# Sequence changes in a minibinder against tetrahydropyridine dicarboxylate N-succinyltransferase

The target was bacterial 2,3,4,5-tetrahydropyridine-2,6-dicarboxylate N-succinyltransferase, possibly one domain of it, and the binder was a 70-residue miniprotein.

Target sequence: MVREDFNKAGFRYVPNAVIRKSAFVAKNAVVMPSFINIGAYVDEGTMVDTWATVGSCAQIGKNVHLSGGVGIGGVLEPLQASPTIIEDNCFIGARSEIVEGVIVEQNSVISMGVYMVKVRGYMIEKKMR

Starting binder: MKYKLKIIEDGDDKVYQLYDEDYNYLASAVIFKNLEGPKYVIGGKFFKEYKEKVRELIKENEPDVEESKV

Here is the predicted structure of the unmutated complex.
């Protein structure tokens, strides 16, 4: 019953959304049928759309739109030091995959079907059309 | 300032959540199993501001658990 003690009030979820008990979902978020993994953080006003996955320890900023089927990478297997971060006001297009260690900077728009990876410790964060 | 600590057993993993006195969520540490022993990853809304406090918390409560590198 841990979520009810700290975070349940103020966000909306629909049946078949799965939220691990250690995940944190802030007020005014909307969670469609989807999966939010251990230790993930979802900030205010964010939409986690149908069949999106928020991976372990991932950090989703305010007013982000994770469109249908978006995958946000976790930190498990192999274990990573750097969680995936989606900063405020980003729009992530449907079926895109943002893998662990990537930071999508605030106010970014990522097209549908984009696969974003961390390369040689160098990350390119682009505002997609 | 006084902090509130929430300890959550989530499957086989342990999660420490740090809150302020008004129960606003600040940061977390998730302890994962790893081939080289357990490791933790820092997260949460204010993880940059509170990462040193989280490191102190884990050293006190889980002295043999190291932060995941990189």
């Amino acid at each position: 019953m841990v979520r009810e003690d700290f975070n349940k009030a103020g966000f909306r979820y629909v049946p078949n959304a799965v939220i691990r008990k250690s995940a944190f979902v802030a007020k005014n978020a909307v969670v469609m049928p989807s999966f939010i993994n251990i230790g993930a953080y979802v900030d205010e006003g964010t939409m986690v759309d149908t069949w999106a996955t928020v991976g372990s320890c991932a950090q989703i900023g305010k007013n982000v739109h994770l469109s249908g089927g978006v995958g946000i990478g976790g930190v498990l297997e192999p274990l990573q030091a750097s969680p995936t971060i989606i900063e405020d006001n980003c729009f992530i297009g449907a079926r895109s995959e943002i893998v662990e260690g990537v930071i999508v900077e605030q106010n970014s728009v990522i097209s549908m079907g984009v696969y974003m990876v961390k390369v040689r410790g160098y990350m390119i964060e682009k505002k997609m059309r | 300032m006084k902090y509130k600590l929430k300890i959550i057993e989530d499957g086989d993993d342990k999660v420490y959540q740090l809150y302020d006195e008004d129960y606003n969520y600040l940061a977390s540490a998730v302890i994962f199993k790893n081939l080289e022993g357990p490791k933790y990853v820092i997260g949460g809304k204010f993880f940059k501001e509170y990462k040193e406090k989280v490191r102190e918390l884990i050293k006190e409560n889980e002295p043999d658990v190291e932060e995941s590198k990189v």

The site lay on target loops, with polar residues at R20–S22, D43 and Q59 and nonpolar surface at F24, I38, C57, V75, L76, L79 and A81. All structures and binding effects are model predictions, which experiments might not reproduce. Each mutant was made from and compared with the parent sequence, the best design at that point. Below, residues belong to the binder unless marked as the target's.

## G43A

Predicted binding held steady with G43A. On strand 4, glycine had only grazed target Q59, whereas alanine rested against target C57. The added methyl group fitted without evident benefit and was not kept.

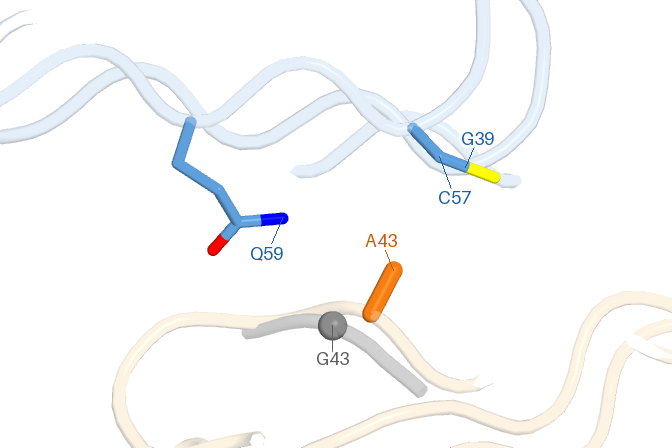
G43A near target G39, C57 and Q59, with the old residue in gray, the new in orange and the target in blue. Dashes in these pictures mark polar contacts in a single prediction; some don't hold up in repeat predictions, and the text doesn't count them.

## D10R and V15S

This mutant was likely a far poorer binder than the parent sequence and was discarded. D10, on strand 1, had formed a salt bridge with target R20 and hydrogen bonds with target S22, while V15, on strand 2, had covered target S22 and I38. The mutant could not be placed reliably, but arginine may have repelled target R20, and serine offered less nonpolar surface.

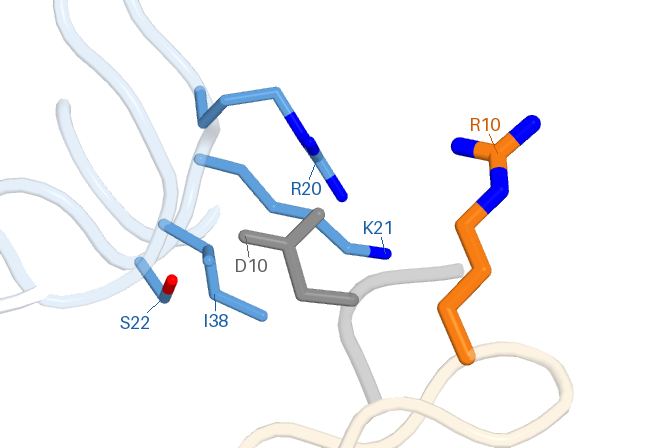
D10R overlaid on the parent pose, with target R20, K21, S22 and I38.

## G43T

The G43T mutant was predicted to gain affinity and became the parent sequence. Like alanine, threonine touched target C57, but it also hydrogen-bonded to that residue's backbone and to target Q59. Since alanine had been neutral, the hydroxyl group probably made the difference.

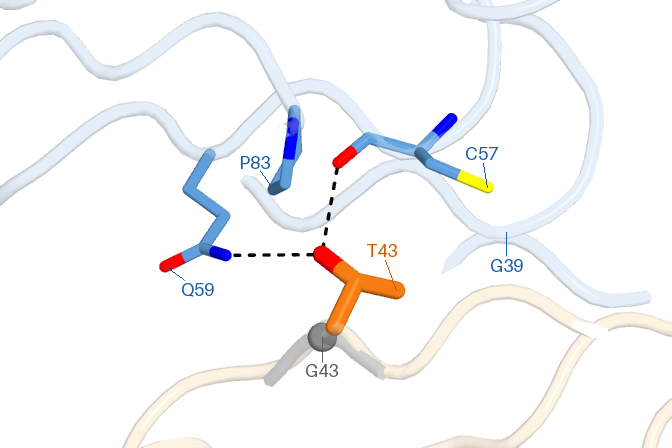
G43T with target G39, C57, Q59 and P83.

## E9Q, Q17M, Y25D and G44Q

Placed in the parent sequence, these changes shifted computed binding very unfavorably and were dropped. Q17, on strand 2, had hydrogen-bonded to the backbone of target S22, and loop residue Y25 had lain against target F24 and Y41. Methionine lacks the amide and aspartate the aromatic ring, although without a dependable pose the cause remained uncertain.

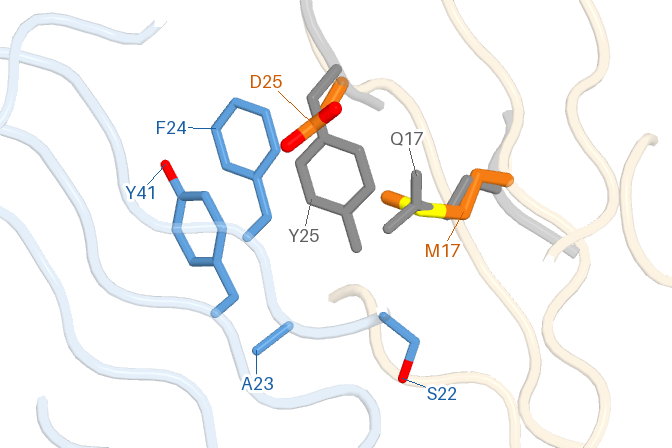
Y25D and Q17M overlaid on the parent pose, with target S22, A23, F24 and Y41.

## V15K and F47Y

Modelled binding worsened greatly with this pair, which was not kept. On helix 1, tyrosine preserved phenylalanine's contacts with target Q59 and I85. K15 bonded to the backbone of target S22, but Q17 lost its bond there, and positions 10, 15 and 30 lost contact with target I38. A charged side chain appeared to disrupt this nonpolar cluster, though neither change was tested alone.

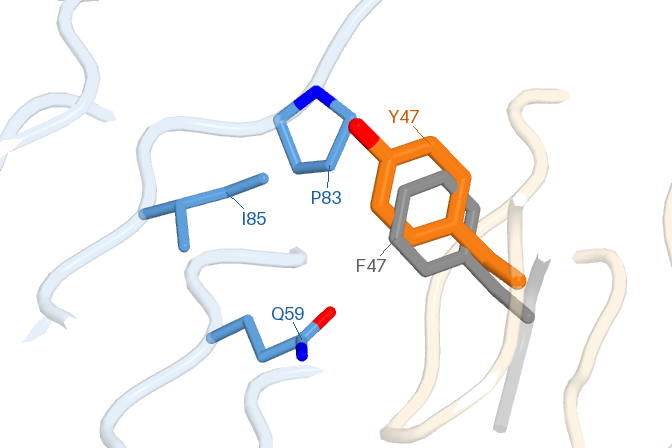
F47Y with target Q59, P83 and I85.

## I8F, D10W, K39R and I42Y

This combination was expected to bind far more weakly than the parent sequence and was rejected. No trustworthy pose emerged. Large rings at positions 8 and 10 may have crowded the target R20–S22 loop, and tryptophan could not replace the aspartate's salt bridge.

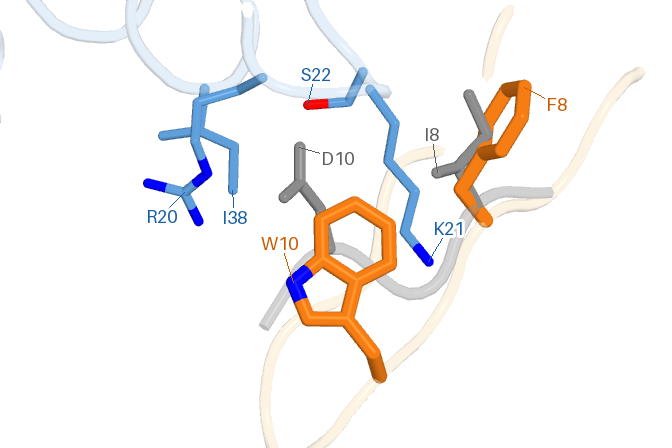
D10W and I8F overlaid on the parent pose, with target R20, K21, S22 and I38.

## V41A, T43G, E66K and S68I

The mutant was predicted to lose much affinity and was set aside. Shortening strand 4 residues 41 and 43 removed their packing against target C57 and the threonine's hydrogen bonds. F32, on strand 3, also lost target I38, C57 and V75. I68 reached target Q80, which apparently could not offset the thinner central packing.

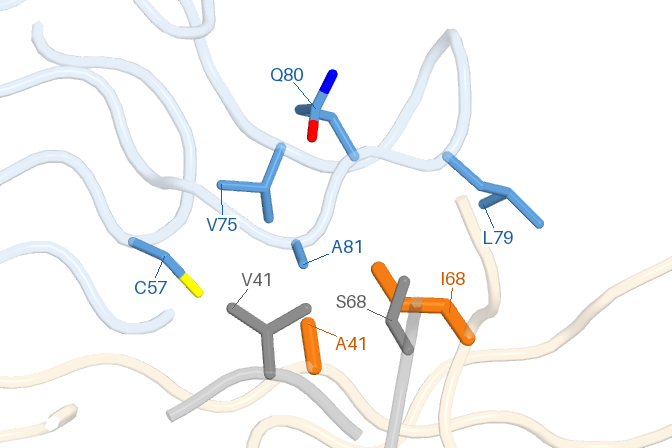
S68I and V41A with target C57, V75, L79, Q80 and A81.

## Y25Q, F32M, K45E and V70P

Together these changes moved predicted binding unfavorably and were not retained. F32 had spanned target I38, C57, V75, L76 and L79, whereas methionine reached only the last. Charge reversal at loop position 45 removed the salt bridge to target D43, and P70 lost a backbone hydrogen bond with target A81. Q25 kept the tyrosine's partners, but T43 lost its hydrogen bonds. Any of these losses could have contributed.

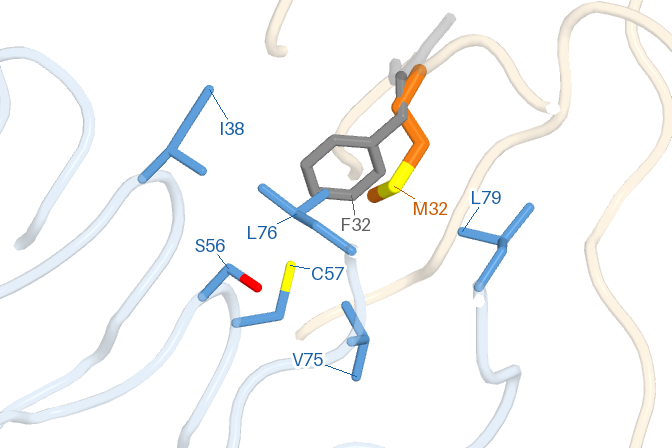
F32M with target I38, C57, V75, L76 and L79.

## S68A and K69E

Computed binding improved with S68A and K69E, and both were carried forward. In the C-terminal loop, serine had contacted target L79, while alanine also met target Q80 and A81. E69 formed a backbone-to-backbone hydrogen bond with target A81, which lysine had merely brushed. This suggested a better-seated tail, with neither change separately credited.

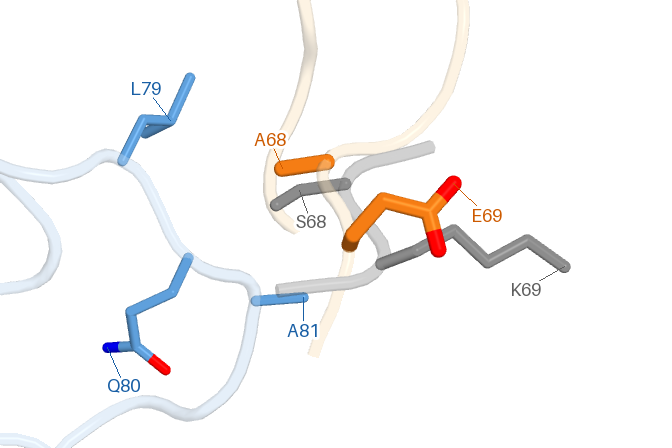
S68A and K69E with target L79, Q80 and A81.

## D13N, Y19R, G37N and E69K

The mutant was modelled as a poorer binder, so the parent sequence stood. Restoring K69 was accompanied by loss of the backbone bond to target A81, while the other changed positions showed no difference in contacts. L35 gained target L79, but F32 lost target I38 and F47 lost target P83. A looser tail was one plausible cause.

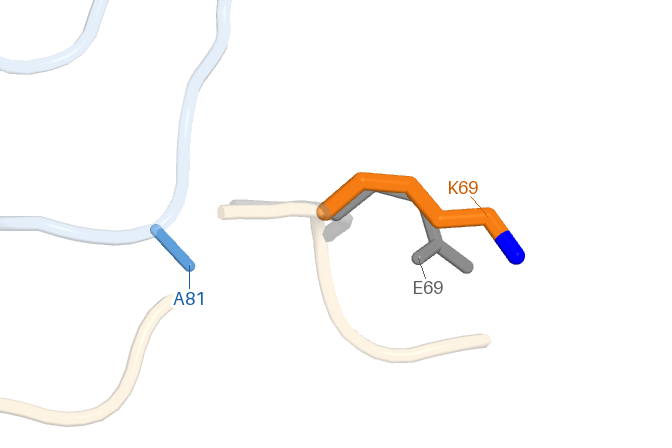
E69K beside target A81.

## G37E, K39G, V54M and V70Q

This mutant was expected to gain affinity and became the parent sequence. Positions 37 and 54 made no lasting target contact, and position 70 stayed marginal. G39, on strand 4, gave up most of lysine's contact with target L79, yet loop residue L35 settled onto target L76 and L79, and V41 also reached target L79. Removing the lysine may have made room for these nonpolar neighbors, but that change was not isolated.

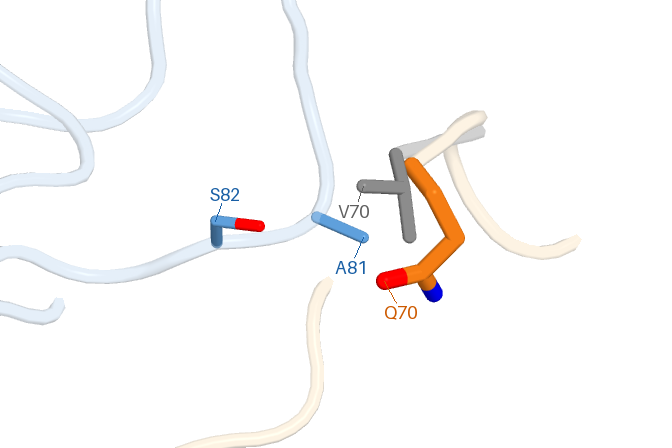
V70Q with target A81 and S82.

## D10F, G11Q, Q17R and E69D

In the parent sequence, these changes sharply weakened predicted binding and were discarded. F10 only skimmed target K21, losing the aspartate's salt bridge and hydrogen bonds, and the E9 backbone released target K21. R17 added contacts with target A23 and F24, and D69 kept its backbone bond, so the loss of D10 seemed the likeliest cause.

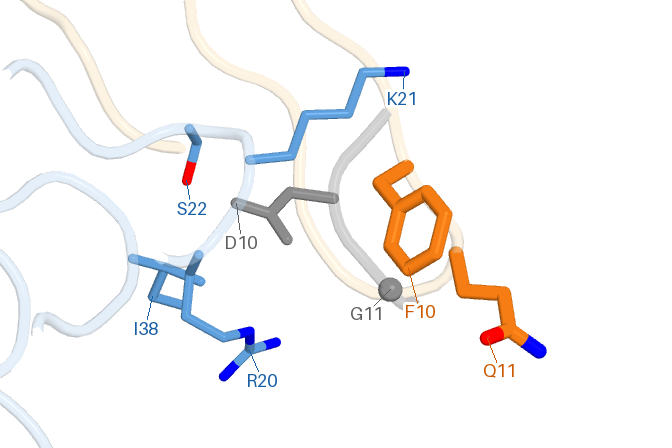
D10F and G11Q with target R20, K21, S22 and I38.

## D10L, L35F, G39F and A68V

Modelled binding worsened markedly, and the set was rejected. L10 touched target M1 and I38 but lacked the aspartate's polar bonds. Both new phenylalanines met target L76, while positions 32, 35 and 68 lost their packing against target L79. Both ends of the interface appeared to suffer.

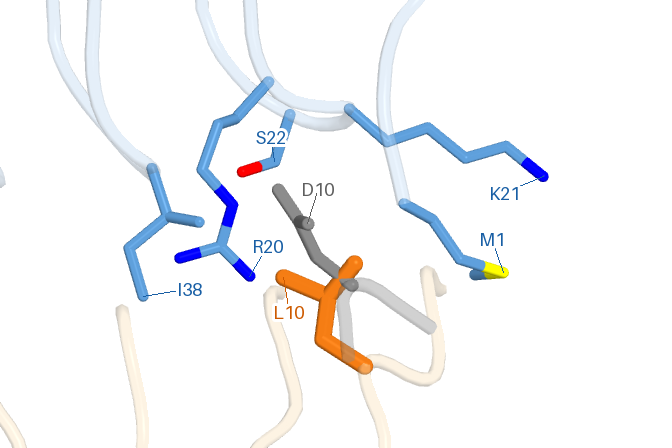
D10L with target M1, R20, K21, S22 and I38.

## Q17S and Q70L

This pair gave a poorer predicted binder and was not kept. Serine, probably too short, lost glutamine's bond to the backbone of target S22, and K45 lost its salt bridge to target D43. New contacts from L70 to target A81 and from T43 to target G39 apparently did not compensate.

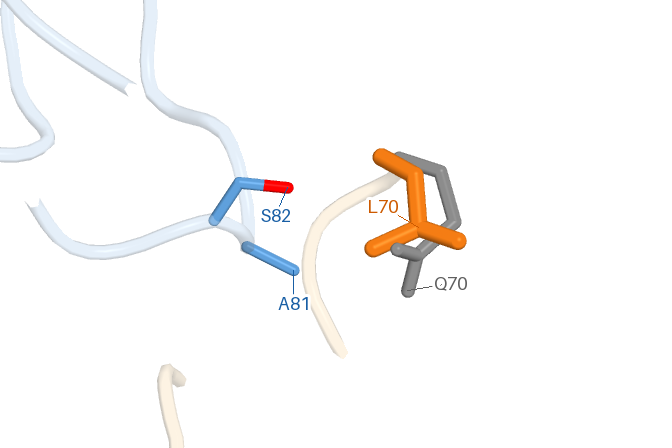
Q70L with target A81 and S82.

## D10N

The D10N mutant was predicted to lose a great deal of affinity and was dropped. Asparagine, similar in size but neutral, retained only target I38. The salt bridge to target R20 and hydrogen bonds to target K21 and S22 disappeared, as did the E9 backbone bond. This single change suggested that the carboxylate organized the whole polar network.

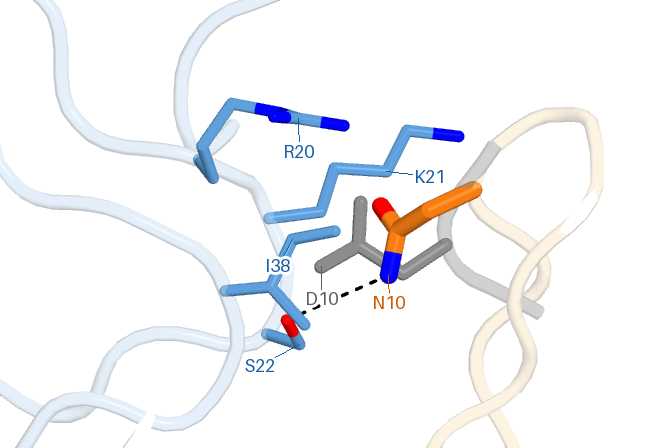
D10N with target R20, K21, S22 and I38.

## E9D, G11A, D13Y and I42G

These changes shifted computed binding unfavorably, leaving the parent sequence in place. D9 kept the backbone bond to target K21, and Y13, on strand 2, added target L76. However, V15 and F32 lost target I38, and F32 also lost target C57. The bulky tyrosine or a flexible glycine in strand 4 may have disturbed the sheet's fit.

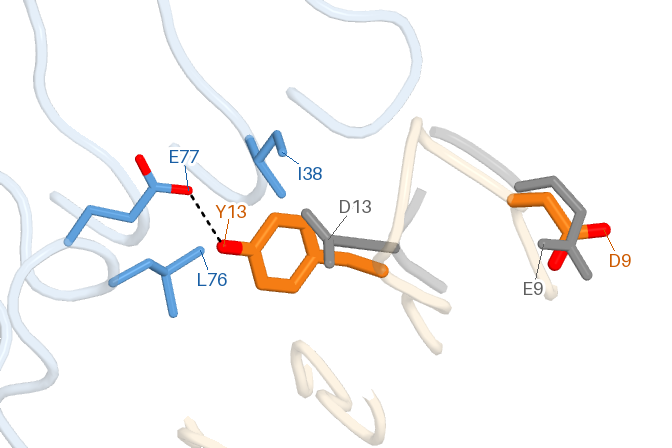
D13Y and E9D with target I38, L76 and E77.

## Final design and target preferences

The best design carried G37E, K39G, G43T, V54M, S68A, K69E and V70Q. It had a confidently modelled interface and was predicted to bind far better than the starting binder.

Final binder: MKYKLKIIEDGDDKVYQLYDEDYNYLASAVIFKNLEEPGYVITGKFFKEYKEKMRELIKENEPDVEEAEQ

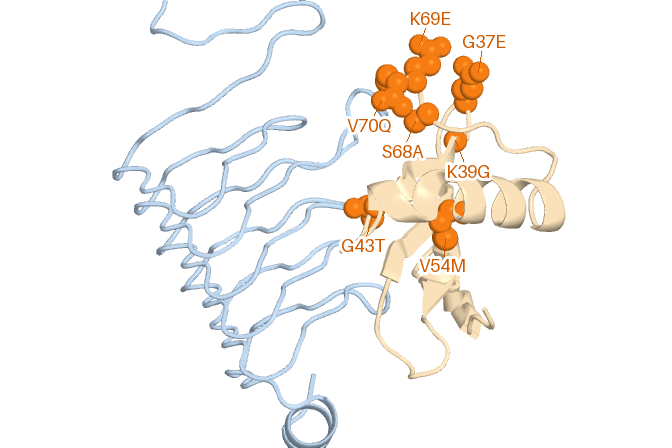
The final complex, with the target in pale blue, the binder in pale orange and side chains that differ from the start as orange spheres.

The predictions most clearly favored aspartate at binder position 10, facing target R20–S22, and threonine at 43, bonding to target C57 and Q59. Combined changes gave less direct support for nonpolar V15, F32, L35 and V41 over target I38, C57 and L79, a long hydrogen-bonding side chain at 17, and lysine at 45 near target D43. They also favored small residues at 39 and 68, with the E69 backbone paired to target A81. Designs fared worse when they replaced D10, even with asparagine, put lysine at 15, or thinned the packing around target I38 and C57.